Mutating a minibinder against a dioxygenase small subunit

The target was the small subunit of 3-phenylpropionate/cinnamic acid dioxygenase from Rhodobacterales.

Target sequence: MAVTASSEKTAAVQRVHDRYDAMVRRLIFTRTASLSEQALNAEIEPVLAAEARLLDARAFEQWQAMLSDEMQFWVPVHPDDHPAKDQALIYDDRRRLSERVAHFFDPQAWAVVAPDPLTIRQIGAVEAWDVGTEIIATAPIALLHVRRGAPVKLTGREILSLERNGAGFLITSKTLILPELALSTPHLGWII

Starting binder: DDFEEFLESDDFEDFLRENFGDDFGFEDGDIDLDDIDDEEFEDGLDRHWHKFYRVFRRWLRRR

Predicted structure:
């Protein structure tokens, strides 16, 4: 028995593969990119600062308003992974991200993990590039997570893609490289 | 291209029957991908991508 395919079905396969490839290309791009554009860095720094502040304030509705509908969020096991073939610690589309946020307010989940954690995100120097089709940005990041006096601190690097939206920006993807997760595996639900 | 050839292969037909079967009625006979809505096909691929890609890579090594 044979399956007949159209050019449109082949194109769909290519589009899904391309979305996964784009996450890897953004990550690889930041490793070898030349000096970033200082004026663009200054435009992007407030966006990343606002994202971090909103997340730390647990202002998740306002944070979600910063995201495109096609947002992809990726935390690889290893920095050299490919999300099309390697399983990630976390890989969320926009819908799955929204579901994770909703669980922060679930009374059943709250009773298991109360009290609410305190988080602080420290963002290092922001580098950004306009690559024609999107803006790619990166910064070192440290995430402190405290619940009942047992702090967890993770350090690493965030890589984002953004698009202009009117006078502002929407975040279209975020990758977190967190090397310490290979050494210990904290509860991952708070990592955004 | 390789994806086009793979989508016409027996390996891909098996993948479809295992992962899409309930939604698209692939019990008997030939599968015509044009009978599947383009958006539903892409969504199904996305949901099952790791299985799809593993089958594709295995097929690619054998041919």
């Amino acid at each position: 028995m044979a399956v007949t395919a159209s050019s449109e079905k082949t194109a769909a396969v290519q589009r899904v593969h391309d979305r996964y490839d784009a996450m890897v290309r953004r990550l690889i791009f930041t490793r070898t990119a030349s000096l970033s554009e200082q004026a663009l860095n200054a435009e992007i720094e407030p966006v990343l600062a606002a994202e971090a502040r909103l997340l730390d304030a647990r202002a998740f509705e306002q944070w979600q308003a910063m995201l495109s509908d096609e947002m992809q969020f990726w935390v690889p096991v290893h920095p050299d992974d490919h999300p099309a073939k390697d399983q990630a610690l976390i890989y969320d589309d926009r819908r799955r991200l929204s579901e994770r946020v909703a669980h922060f307010f679930d009374p059943q989940a709250w009773a298991v993990v109360a009290p609410d954690p305190l988080t602080i995100r420290q963002i290092g120097a922001v580098e950004a590039w306009d690559v024609g089709t999107e803006i790619i940005a990166t910064a070192p990041i440290a995430l402190l997570h405290v619940r009942r006096g047992a702090p967890v601190k993770l350090t690493g690097r965030e890589i984002l893609s953004l698009e202009r939206n009117g006078a502002g920006f929407l975040i279209t993807s975020k990758t977190l490289i967190l090397p310490e997760l290979a050494l210990s595996t904290p509860h991952l639900g708070w990592i955004i | 291209d390789d994806f086009e050839e793979f989508l016409e292969s027996d390996d891909f037909e098996d993948f479809l029957r295992e992962n899409f079967g309930d939604d698209f009625g692939f019990e008997d006979g030939d599968i015509d991908l044009d009978d599947i809505d383009d958006e539903e096909f892409e969504d199904g691929l996305d949901r099952h991508w790791h299985k799809f890609y593993r089958v594709f890579r295995r097929w690619l090594r054998r041919r």

All structures and binding changes here were computed, and none was measured at the bench.

1. D32E, when placed in the starting binder, left predicted binding about where it was. The binder's loop residue D32 only grazed target T4, and the longer glutamate found no lasting partner. Binder I31 and L33 lost their backbone hydrogen bonds to target T4, while binder D38 settled against target E8. The starting design remained the parent, the baseline for the next mutant.

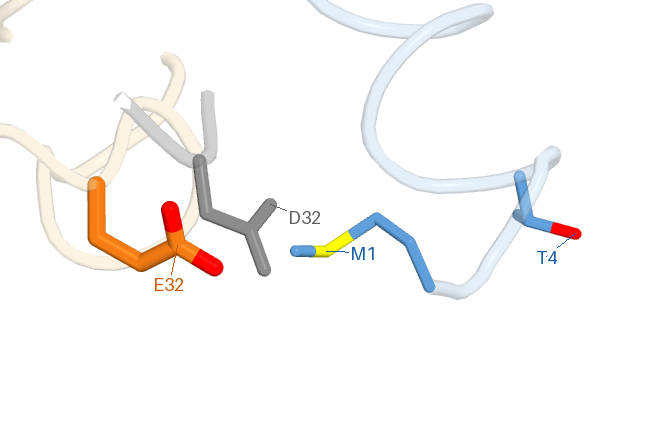
D32E near target M1 and T4, with the old side chain gray, the new one orange and target residues blue. Dashes in these pictures mark polar contacts in a single prediction; a bond that most other predictions lack is treated as absent in the text.

2. With the parent as baseline, E8W, I31W, F41Q and W49E together sharply lowered predicted affinity. No reliable bound arrangement emerged. Binder E8 had hardly touched the target, but I31 had rested on target V3. In helix 3, F41 had covered target K9, A12 and V13, and W49 had covered target V13, V16, H17, Y20 and A84. Putting polar groups over this largely hydrophobic patch plausibly hurt, though no single mutation could be blamed.

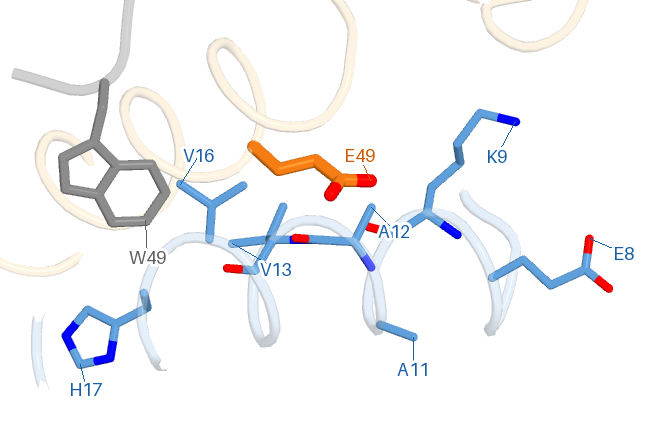
W49E laid onto the parent's pose, with target V13, V16 and H17 among the residues shown.

3. E8Y with D46Q was predicted to be affinity-enhancing. In helix 1, the new tyrosine hydrogen-bonded to target S6, where glutamate had only brushed target V3 and A5. In helix 3, glutamine gave up the aspartate's salt bridge to target R19 but kept the hydrogen bond to target Y20 and also lay against that residue. Either gain could have helped, and this mutant became the parent.

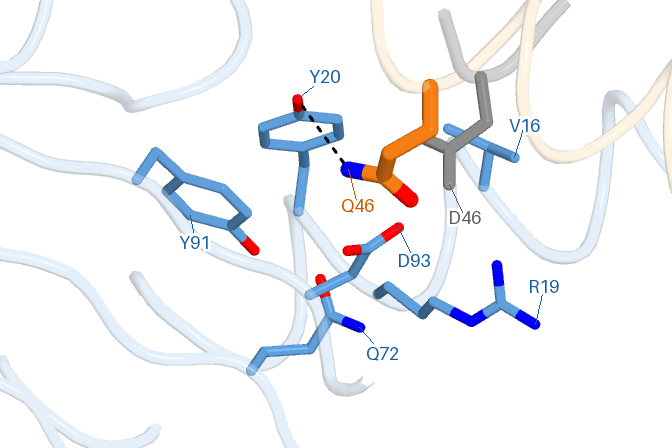
D46Q among target V16, R19, Y20, Q72, Y91 and D93.

4. Checked in silico, E42N with L45F looked like a major downgrade, with no dependable pose. In helix 3, binder E42 had formed salt bridges with target R15 and R19, and L45 had sat on target V13 and V16. A short, neutral asparagine cannot replace those charge pairs, and phenylalanine may have crowded the valines, but the two effects were not separated.

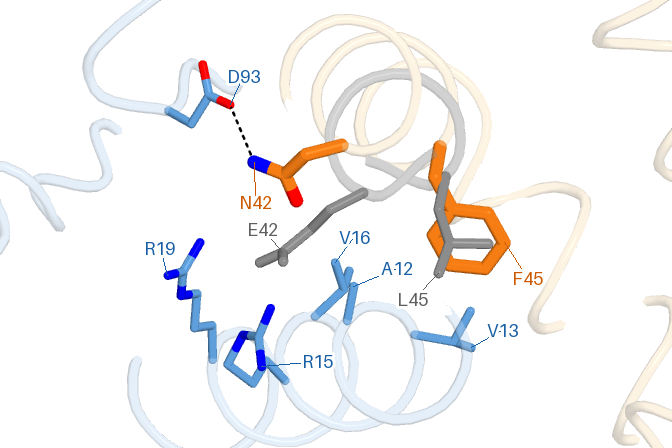
E42N and L45F with target A12, V13, R15, V16, R19 and D93.

5. Grafting W49L onto the parent greatly loosened its predicted grip. The tryptophan had spanned target V13, V16, H17, Y20 and A84, whereas the leucine mutant could not be placed with confidence. That left no new contacts to show whether the trouble lay in losing the ring or in accommodating leucine.

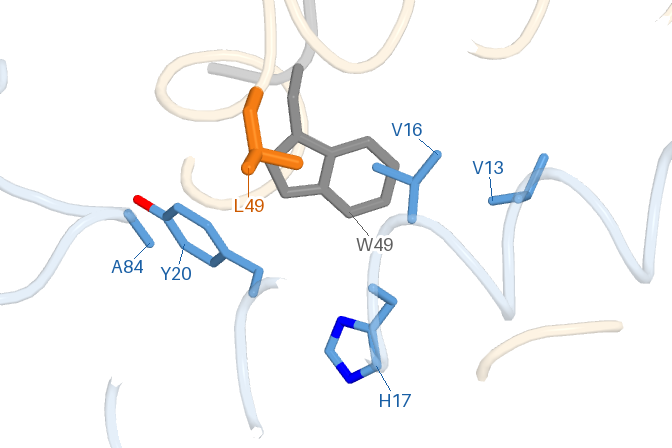
W49L beside target V13, V16, H17, Y20 and A84.

6. The mutant carrying L7M, Y8E, D43Q and L45M was a stronger predicted binder than the parent. M7 kept leucine's contacts with target K9, T10 and V13, while M45 held target V13 but lost V16. Restoring binder E8 removed the hydrogen bond to target S6. Q43 shed both a salt bridge to target R95 and a likely repulsion from target D93. Meanwhile, binder loop residue D34 gained contacts with target S6 and a salt bridge to K9. A better-seated loop may have outweighed the losses, and all four mutations were carried forward.

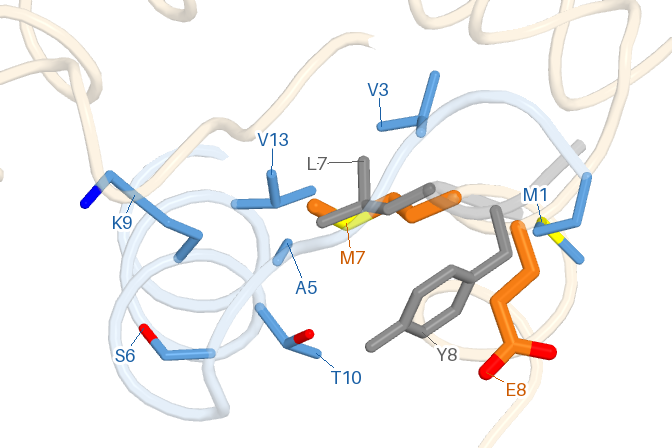
L7M and Y8E with target residues including S6, K9, T10 and V13.

7. M7Y, placed in this new parent, shifted modelled binding unfavorably. Methionine had reached target K9, T10 and V13, but tyrosine kept only T10. Nearby binder F3 also came away from target Q14 and H17. The rigid ring probably fitted this stretch of target helix less well than leucine or methionine.

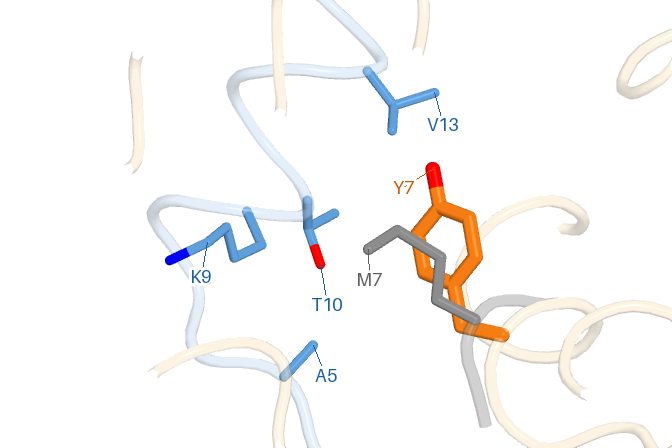
M7Y beside target A5, K9, T10 and V13.

8. Relative to the parent, E4D with D38E kept predicted affinity near baseline. In helix 1, D4 turned a glancing contact with target T10 into packing and a hydrogen bond. In helix 3, E38 exchanged a salt bridge to target K9 for one to R15, and brought its charge close to target E8. Gains and costs may have cancelled, and neither mutation was kept.

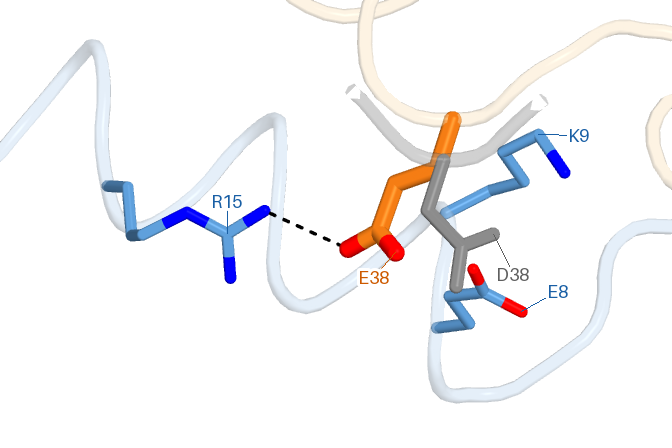
D38E with target E8, K9 and R15.

9. F3I with E8V came out as affinity-reducing in the prediction. Isoleucine touched the same target residues as phenylalanine, V13, Q14 and H17, and the previously unengaged position 8 now just skimmed target V3. Binder E42 lost its packing against target R15. The aromatic ring may have covered the site better, but the contacts offered no clear explanation.

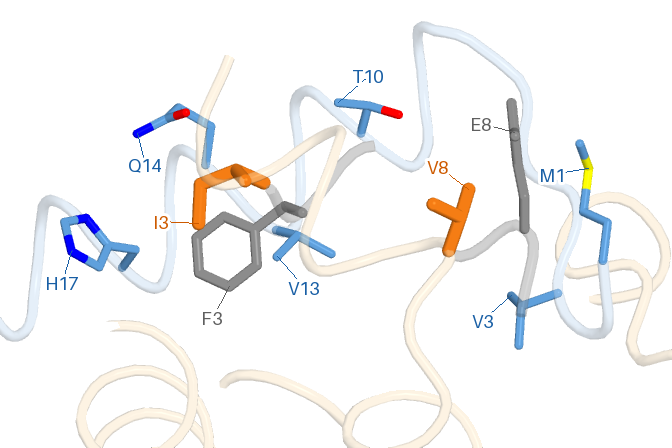
F3I and E8V with target residues including V3, V13, Q14 and H17.

10. In silico, Q46N looked like a downgrade. In the parent, glutamine lay against target V16 and Y20 and hydrogen-bonded to R19 and Q72. Asparagine kept target V16, hydrogen-bonded to D93 and made a backbone hydrogen bond to Y20, but lost the other interactions. Since both side chains end in an amide, the shorter reach was the likely cause.

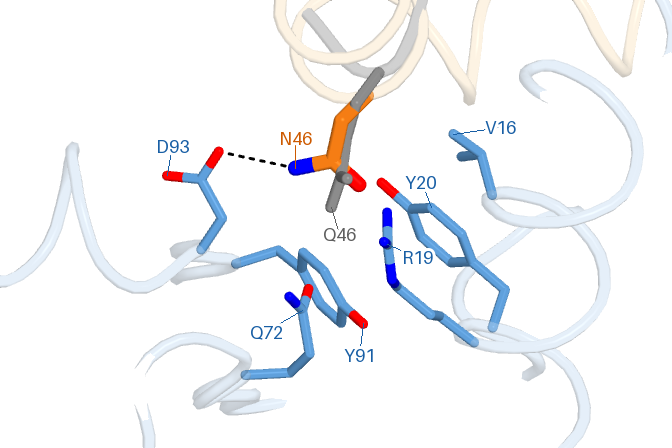
Q46N among target V16, R19, Y20, Q72, Y91 and D93.

11. Grafting W49A onto the parent improved its predicted grip. Alanine gave up tryptophan's contacts with target V13, V16, H17 and A84, kept Y20 and added Y91. Around it, binder M45 reached target V16, and binder H50 and Y53 closed onto target Y20. A very small side chain may have let helix 3 settle in a way that leucine could not, although leucine was tested in an earlier parent. This mutant became the parent.

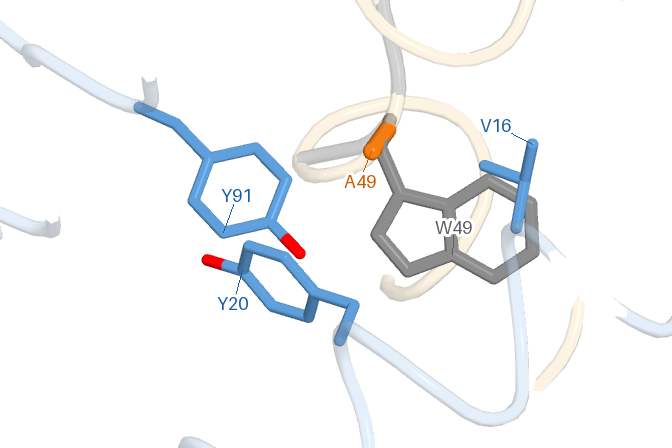
W49A with target V16, Y20 and Y91, the old binder laid onto the new pose.

12. The mutant combining M7Y, E39P, E42R and Q46K was a far weaker predicted binder than the parent, with no trustworthy pose. Binder E39 had paired with target R95, E42 with target R15 and R19, and Q46 had hydrogen-bonded to target Q72. Removing acids and adding positive charges opposite these arginines probably hurt. However, proline can also distort a helix, and M7Y had already fared poorly alone.

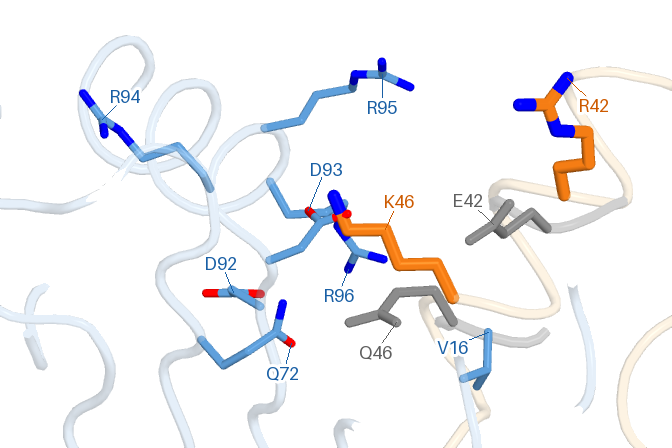
Q46K and E42R laid onto the parent's pose, with target residues including Q72, D93, R95 and R96.

13. I36Q and E42W, when placed in the parent, shifted computed binding strongly for the worse and left the pose uncertain. Loop residue I36 had hydrogen-bonded to target K9 through its backbone, which glutamine could in principle also do. Tryptophan could not replace the salt bridges from binder E42 to target R15 and R19. That made E42W a natural suspect, without clearing I36Q.

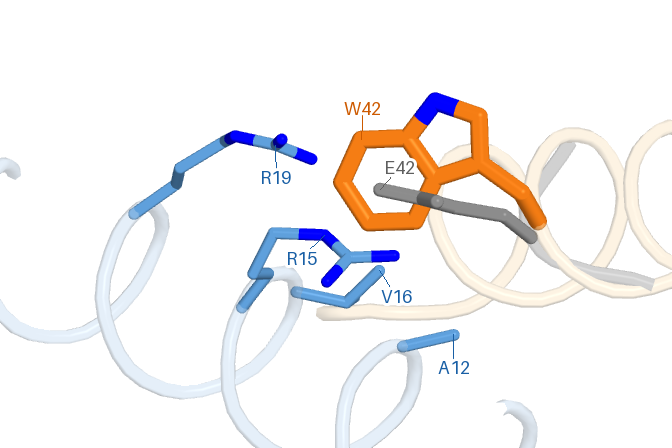
E42W laid onto the parent's pose, beside target A12, R15, V16 and R19.

14. E39M with Q43D was predicted to be roughly affinity-neutral. Methionine lost the glutamate's salt bridge to target R95. Position 43, scarcely in contact as glutamine, now paired with target R95 and R96 but sat near the like charge of target D93. Moving the acid one helical turn appeared to be an even trade, and the parent was retained.

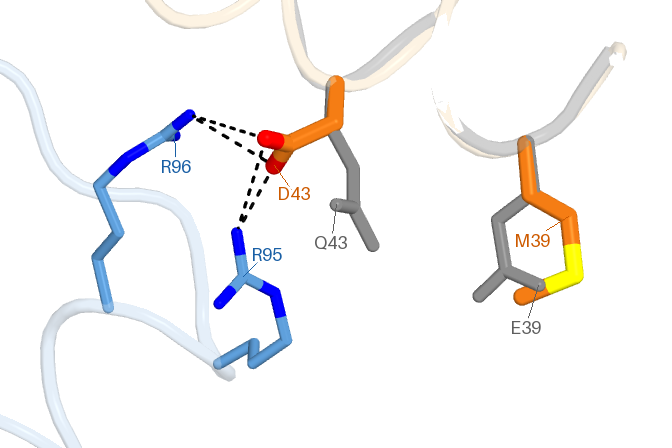
Q43D and E39M with target R95 and R96.

15. Checked computationally, D32E with I36L looked like a severe downgrade, giving no credible pose. Binder D32 had only grazed target T4, and I36 had bonded to target K9 through its backbone. Because D32E alone had been neutral in the starting design, suspicion fell on I36L or the combination. Isoleucine's branching may have helped shape the loop, but the contacts did not explain so large a loss.

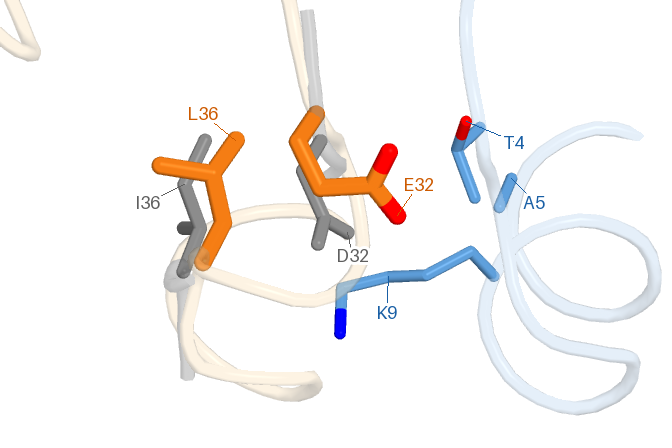
D32E and I36L laid onto the parent's pose, near target T4, A5 and K9.

The best design was mutant 11, which carried L7M, D43Q, L45M, D46Q and W49A. It had a confidently modelled interface and was predicted to bind far better than the start.

Final binder: DDFEEFMESDDFEDFLRENFGDDFGFEDGDIDLDDIDDEEFEQGMQRHAHKFYRVFRRWLRRR

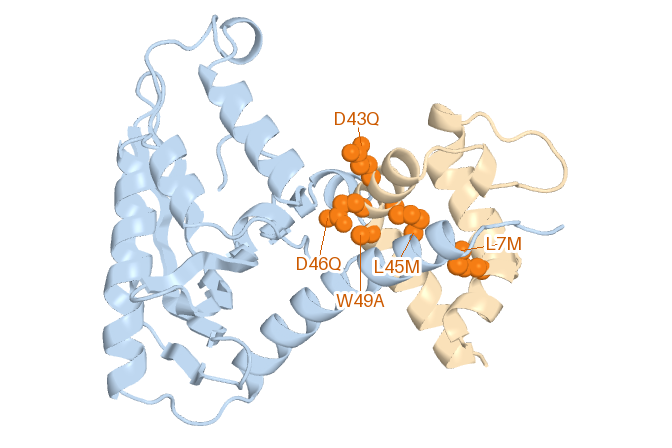
The whole final complex, with the target pale blue, the binder pale orange and side chains that differ from the start as orange spheres.

Overall, the predictions favored hydrophobic cover along the target helix from K9 to V24, supplied by binder F3, M7, F41, M45, F52, Y53 and F56. Position 7 did better with flexible methionine than with tyrosine. Position 49 did best as alanine, with its neighbors gathered around target Y20, while leucine there fared badly.

Beside that patch, the predictions favored glutamate at binder position 42 facing target R15 and R19, and glutamine over asparagine at 46, within reach of target Q72. An acid at either 39 or 43 served to meet target R95. The binder loop from D30 to I36 held target A2, T4, S6 and K9, largely through backbone hydrogen bonds and the D34 side chain. The changes to avoid were replacing binder F3, I36 or E42 and adding positive charge opposite the target's arginines, though these cautions all came from mutants with more than one mutation.